Scientist: The target is the short-chain dehydrogenase/reductase SDR from Phascolarctobacterium: MDKFDFNGKKVLVTGASSGVGREVAILLSAMGAKVVIVARRETELQKTLSLMEGSGHSYRVLDLTDFDGIVETVKDIIAKDGEKLDYIAHCAGLAVPIPLRSMSLANISQIFSSNTYSFMALLKCVAQKRLFNDGGAVVGISSCVGVYGQAANAVYGASKGAMDAFMKSAAKELRPRKIRVNTICPCGIKTEMLANQAVKAIEGDAINELPDYLMLPDKIASIVVALLSDSMQYISGVAIDVDEAKTWED

The starting nanobody, numbered sequentially along its chain, is: QVQLVETGGGLVQPGGSLRLSCAASGFIVSEYVNGWARQVPGKGLEWVSYITDYDITGYQDSVKGRFTISRDNAKSTVYLQMNSLKPEDTAVYYCATGDPDAGDFFADASWGQGTQVTVSS

Predicted starting complex, target first:
């Protein structure tokens, strides 16, 4: 029996078409949760659904840059079965380099809409008692870039820093309902495809051993699930560094 | 399964132009972030350009104004038009694609096998 019990709980997972969000959805399903997964691409959501254990799961195609569309989708999720959400894992986001001289309102707006305004829309839903149960929790995936900075990632870092600041106020406002809100701030998440392509790109020897600070998506997903669980009942309003106490590097 | 094949590399004199093509299969290119990175001899992999699923483009400072990324969804192809080429543009160029929802594009991308671009007189 797992140490975390999600039986009878309804969970919304964003960014669930790949990466950390996919791994979170799989883990929650194995722990007895009823999981609703959302992302933009239906084929990838169907793949995630096929990897999940148990029954009663569903998906929605959702563009996270559409603030009002998020709110309407959450309302529809509740309306379909009459069951409120207990947890949200917000794993969606976009990072692309934007050097300072290349900033535009359009590229700033895309990053903030994906990373920051989407989280705000979700917390607007959590604040509504008809949509989200008391005693639940929300975890968002932030970034150490929002804490320490990184060249060419000022817009991305700002979007995650804003997410963290918003989270702290939301956690205080939701405390009377015993709803916990936290973020994690990982540094560099290692993927199998990056390792394989980098080996090919450098003639097969110089990059065979990726830097140790790159983190595996399934290990990050385990931290997300732990923070949602009732075992973490005293942890709320915290942006938690997930970087092994390493000095930030570019 | 995602497969990316780059073509269009070669030898060109400084000031010349090349157009790189990246033939994609297994996905709809307009639903993904698409991009290019390059491996300069003796240096690490560096990003060059990207185009998001919302047609927002980005360029490394050293290539901005000289390179143009584009794509043609009907042909499942991503392009990099490289103008005013310099010796420092000499590299193996890789096409990349990634999930717009999965976080760091260049860290989580699927990559092609690369095409050599050599700029020398």

Colleague: None of these binders has been made or tested, and all structures and outcomes are computed.

Scientist: What does Ala107Gly do in the binder's CDR3?

Colleague: It is predicted to be tolerated, with no clear change. Ala107 makes a backbone hydrogen bond to target Thr191, whereas glycine only grazes Thr191 and Met193. Neither that bond nor the methyl group seems essential. The starting sequence remains the working design.

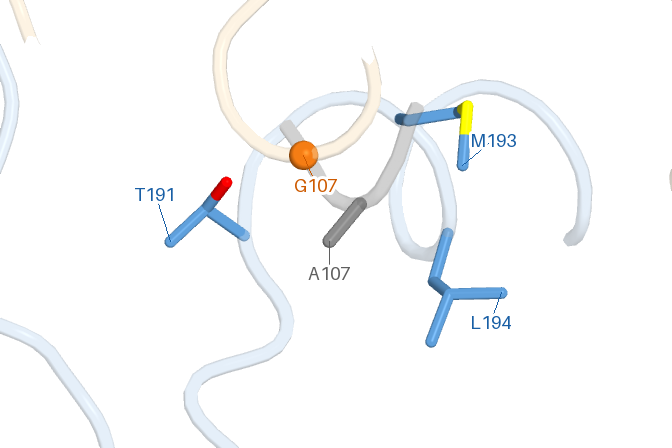
Ala107Gly near target Thr191, Met193 and Leu194, with the old side chain gray, the new one orange and target residues blue. Dashes in these pictures mark polar contacts in a single prediction; only those that persist from model to model count as bonds in the text.

Scientist: And Phe105Leu, in the same loop?

Colleague: That variant ranks far lower. Phe105 pairs its backbone with target Ala95 and rests against target Val96. With leucine, the binder cannot be placed reliably. Leucine could make the same backbone bond, so the larger, flat ring may be what seats this stretch of loop. Phe105 stays.

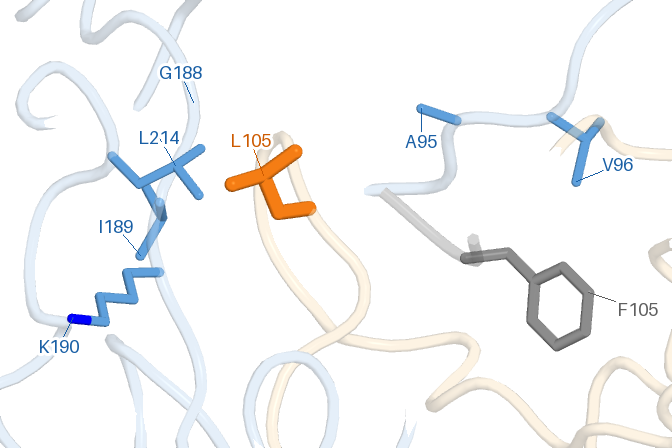
Phe105Leu overlaid on the earlier design's pose, near target Ala95, Val96 and Ile189.

Scientist: How about Tyr50Ser+Asp104Pro, in CDR2 and CDR3?

Colleague: The pair is a large predicted loss and is dropped. Tyr50 lies against target Val96 and Pro97 and hydrogen-bonds to the Pro97 backbone, while Asp104 touches target Ala95. The variant has no dependable pose. Serine lacks tyrosine's reach and proline restricts the backbone, so either could be responsible.

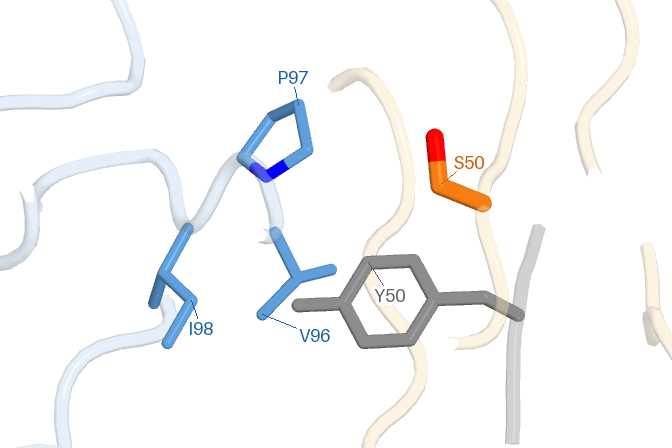
Tyr50Ser beside target Val96, Pro97 and Ile98.

Scientist: What happens with Val33Phe+Asp53Thr, in CDR1 and CDR2?

Colleague: It is a poorer predicted binder, so both original residues stay. Val33 only brushes target Leu94 and Val96, and Asp53 forms a salt bridge with target Arg40. The new pose is uncertain. Threonine gives up the negative charge and phenylalanine may crowd its neighbors, but the effects cannot be separated.

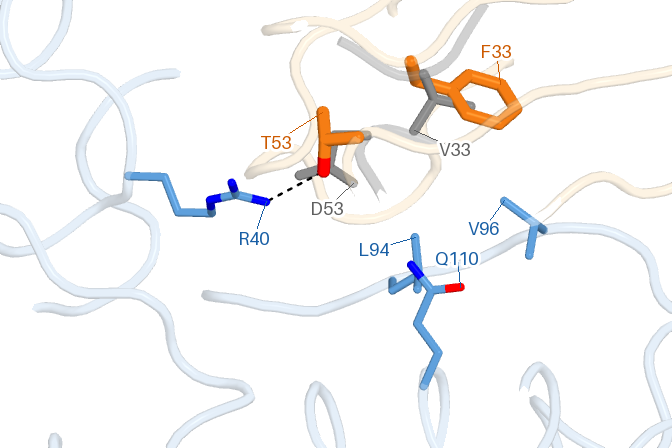
Val33Phe+Asp53Thr with target Arg40, Leu94, Val96 and Gln110.

Scientist: What about Thr52Asp in CDR2?

Colleague: It is predicted to be severely damaging. Thr52 sits against target Gln110 and hydrogen-bonds to it. No convincing arrangement emerges with aspartate. A charged group that cannot donate a hydrogen bond may be a poor substitute for the neutral hydroxyl. The working design is unchanged.

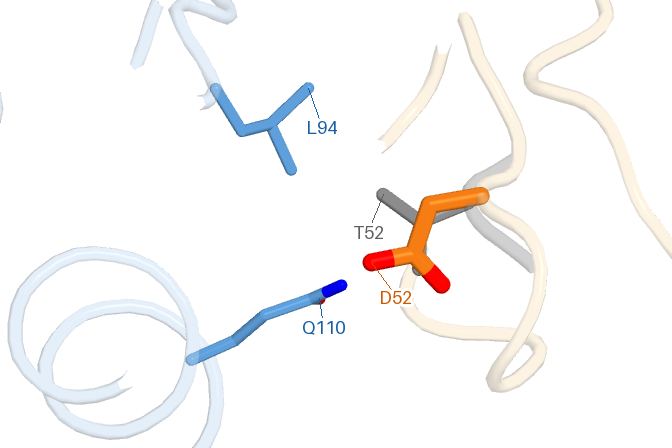
Thr52Asp superimposed on the earlier design's pose, beside target Leu94 and Gln110.

Scientist: Back in CDR3, how does Pro100Gly fare?

Colleague: It ranks lower and is set aside. The ring of Pro100 leans on target Arg40, and the glycine variant's placement is unresolved. Glycine removes that ring and frees the backbone, so the cost could come from lost contact, a looser loop or both.

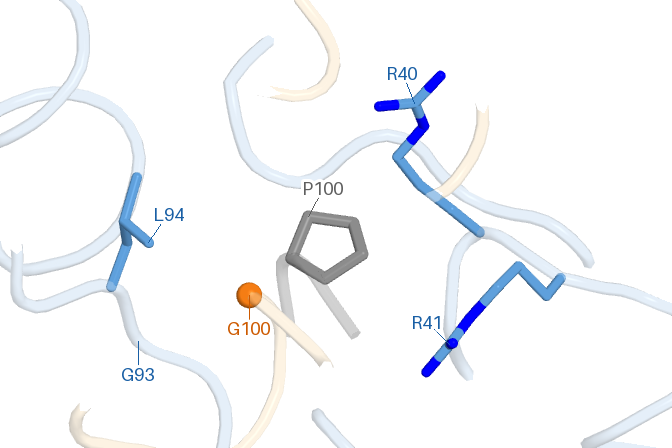
Pro100Gly near target Arg40, Arg41, Gly93 and Leu94.

Scientist: Suppose the replacement is Thr52Arg?

Colleague: That is predicted to impair binding greatly. In place of threonine's close contact with target Gln110, there is no trustworthy pose. Arginine can donate hydrogen bonds, but it is long and charged. With both charges faring badly, the site may need something compact and neutral. Thr52 stays.

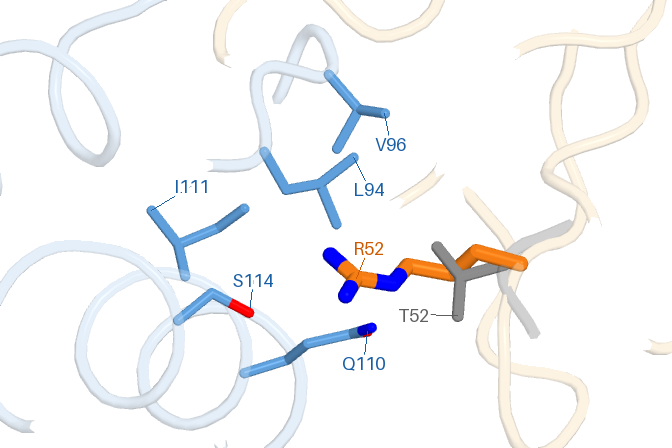
Thr52Arg laid onto the earlier design's pose, near target Leu94, Val96 and Gln110.

Scientist: What does Tyr59Phe do in CDR2?

Colleague: The ranking hardly moves. Either ring makes only glancing contact with target Pro99 and Ser102, so the hydroxyl seems to add little. Elsewhere, binder Asp101 gains contact with target Arg40, without evident benefit. The working design keeps tyrosine.

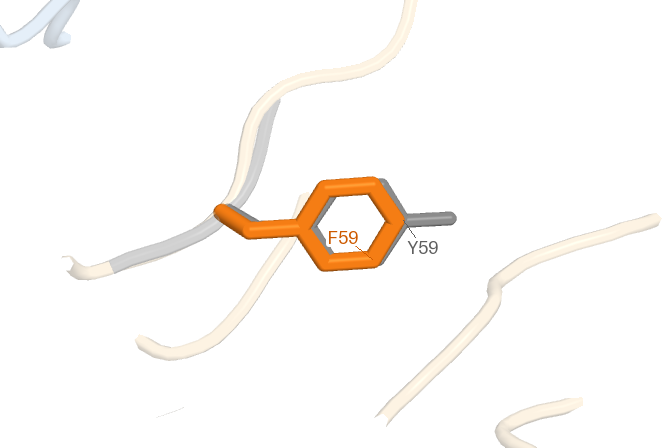
Tyr59Phe, with no target residue close enough to be drawn.

Scientist: And Thr52Val?

Colleague: It is a much poorer predicted binder and is not kept. Valine is nearly threonine's shape, but a methyl replaces the hydroxyl, and again no reliable complex emerges. Being compact and neutral is apparently not enough. The three replacements together suggest a need for a small, uncharged side chain that can hydrogen-bond to target Gln110.

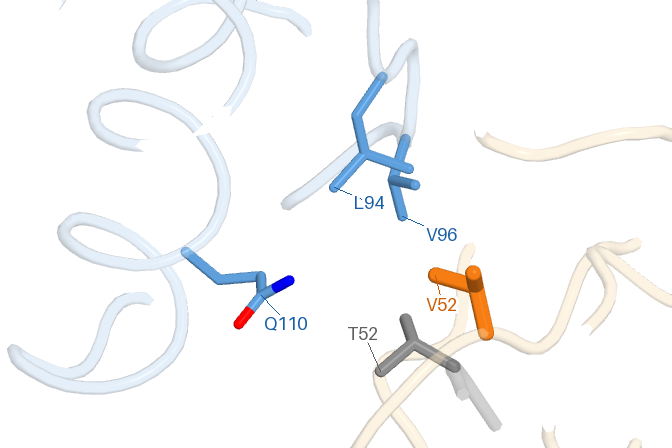
Thr52Val beside target Leu94, Val96 and Gln110.

Scientist: What comes of Ala102Gly in CDR3?

Colleague: A large predicted gain. Ala102 only skims target Ser18 and Gly93, whereas Gly102 forms a backbone-to-backbone hydrogen bond with Gly93. Losing the methyl probably lets the loop approach more closely or bend in a way alanine resists. Binder Tyr94 also picks up contact with target Ile202. This variant becomes the working design.

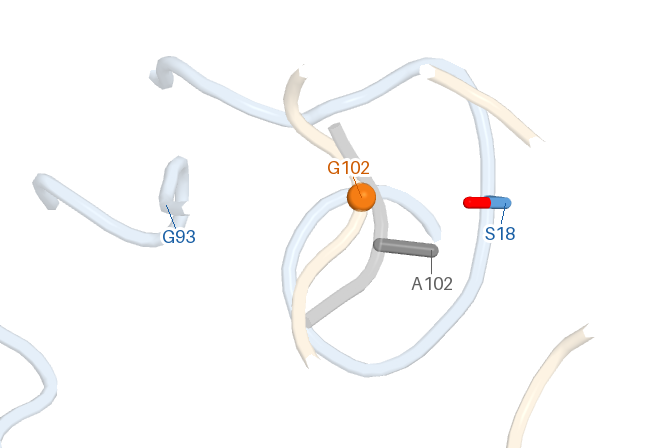
Ala102Gly next to target Ser18 and Gly93.

Scientist: On that design, what about Thr52Ser+Asp99Val?

Colleague: It ranks far lower and is discarded. Thr52 bonds to target Gln110, while Asp99, in CDR3, hydrogen-bonds to target Ser17 and forms a salt bridge with target Arg41. The variant cannot be positioned with confidence. Serine keeps a hydroxyl, whereas valine's side chain can make neither of aspartate's bonds. That makes Asp99Val a plausible cause, but neither replacement is seen alone.

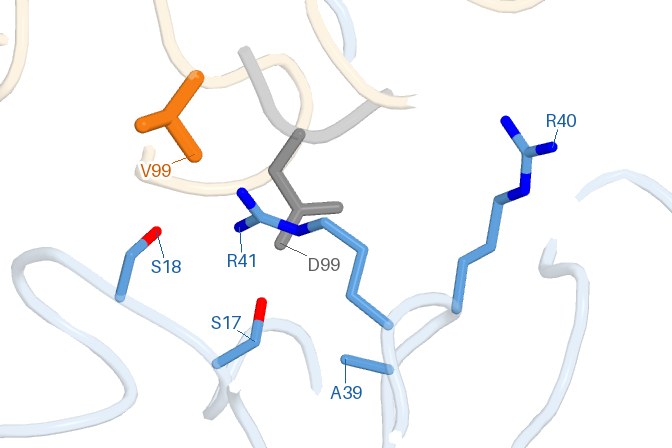
Asp99Val among target Ser17, Ser18, Arg40 and Arg41.

Scientist: How does Asp99Tyr+Gly102Leu compare?

Colleague: It is predicted to impair binding sharply, so the working design stands. Tyr99 lies against target Arg41 and Leu94, without the salt bridge or the bond to Ser17. Leu102 loses the backbone bond to target Gly93 and only brushes residues such as Val20 and Tyr156.

The binder shifts, bringing its Glu31 against target Arg41 and its Asp53 and Tyr54 against Arg40. Meanwhile, Asp53 loses a hydrogen bond to target Gln110, and Asp104 leaves target Ala95. The added bulk seems a poor trade for specific polar bonds, though either replacement could dominate.

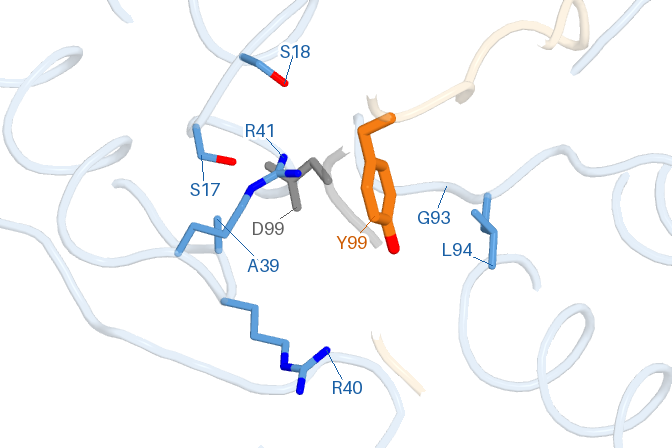
Asp99Tyr near target Ser17, Arg41 and Leu94.

Scientist: What about Asp108Asn, further along CDR3?

Colleague: It is predicted to be advantageous and joins the working design. Neither residue touches the target consistently, and binder Asp99 actually loses its packing and salt bridge with target Arg41. The contacts do not explain this result. Removing a negative charge might alter the loop's preferred shape, but that is speculation.

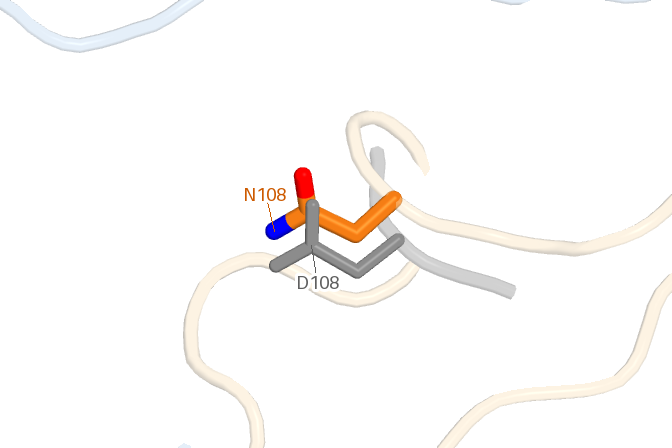
Asp108Asn, with no target residue near enough to be shown.

Scientist: And Tyr54His+Asp104Glu, in CDR2 and CDR3?

Colleague: Together they rank far higher, and both are carried forward. His54 keeps tyrosine's hydrogen bonds to target Asp63 and Thr65 and its contact with Gln110, and now also nestles against Thr65. Glu104 touches target Ala95 as aspartate did. Binder Asp99 regains its packing and salt bridge with target Arg41 and adds contact with Ser18. The smaller polar ring may fit better, or the longer acid may adjust CDR3, but neither can be credited alone.

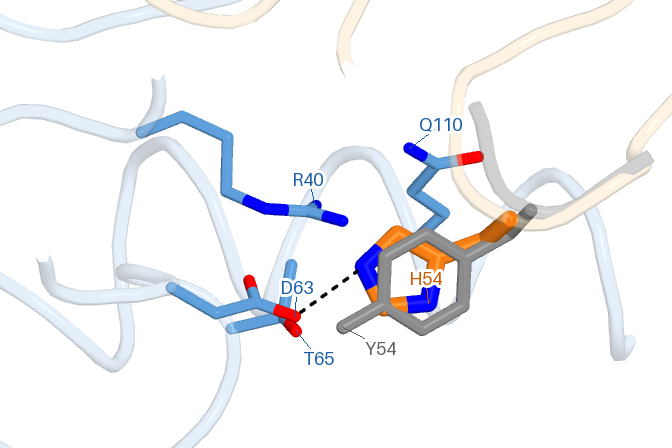
Tyr54His with target Arg40, Asp63, Thr65 and Gln110.

Scientist: Which design is best overall?

Colleague: The one carrying Tyr54His+Ala102Gly+Asp104Glu+Asp108Asn. It is a far better predicted binder than the start, with a confidently modelled interface. Its sequence is: QVQLVETGGGLVQPGGSLRLSCAASGFIVSEYVNGWARQVPGKGLEWVSYITDHDITGYQDSVKGRFTISRDNAKSTVYLQMNSLKPEDTAVYYCATGDPDGGEFFANASWGQGTQVTVSS

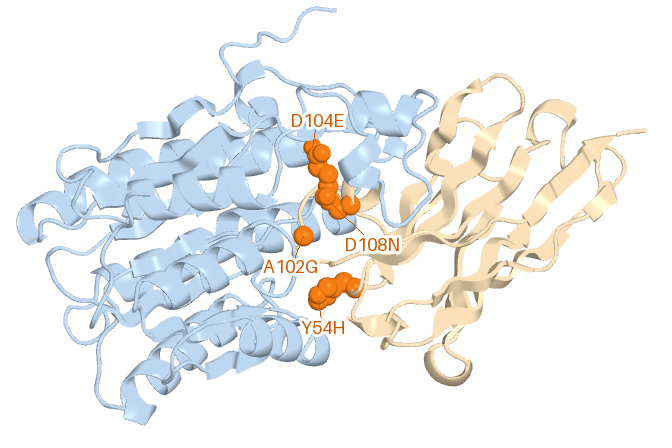
The final complex, with the target pale blue, the binder pale orange and side chains that differ from the start as orange spheres.

Scientist: So what does this target want from a binder?

Colleague: The predictions favor a CDR3 that lies close along the target's Gly93 to Pro97 loop, with Gly102, Gly103 and Phe105 pairing backbone to backbone. Glycine suits binder position 102, an aromatic ring 105 and proline 100. Binder Trp47, Tyr50 and Phe106 cover target Pro97, though none is varied alone.

The favored designs also meet target Arg40 and Arg41 with acids at binder positions 53 and 99, and target Gln110 with threonine at 52. Histidine at 54, facing target Asp63 and Thr65, is favored in combination with glutamate at 104, and asparagine beats aspartate at 108. Binder positions 59 and 107 tolerate the small trims tried.

The predictions argue against a charged or purely nonpolar side chain at 52, leucine at 105 and glycine at 100. Less certainly, since the evidence comes from paired replacements, they discourage removing the acid at 53 or 99, shrinking Tyr50 or adding bulk at 102.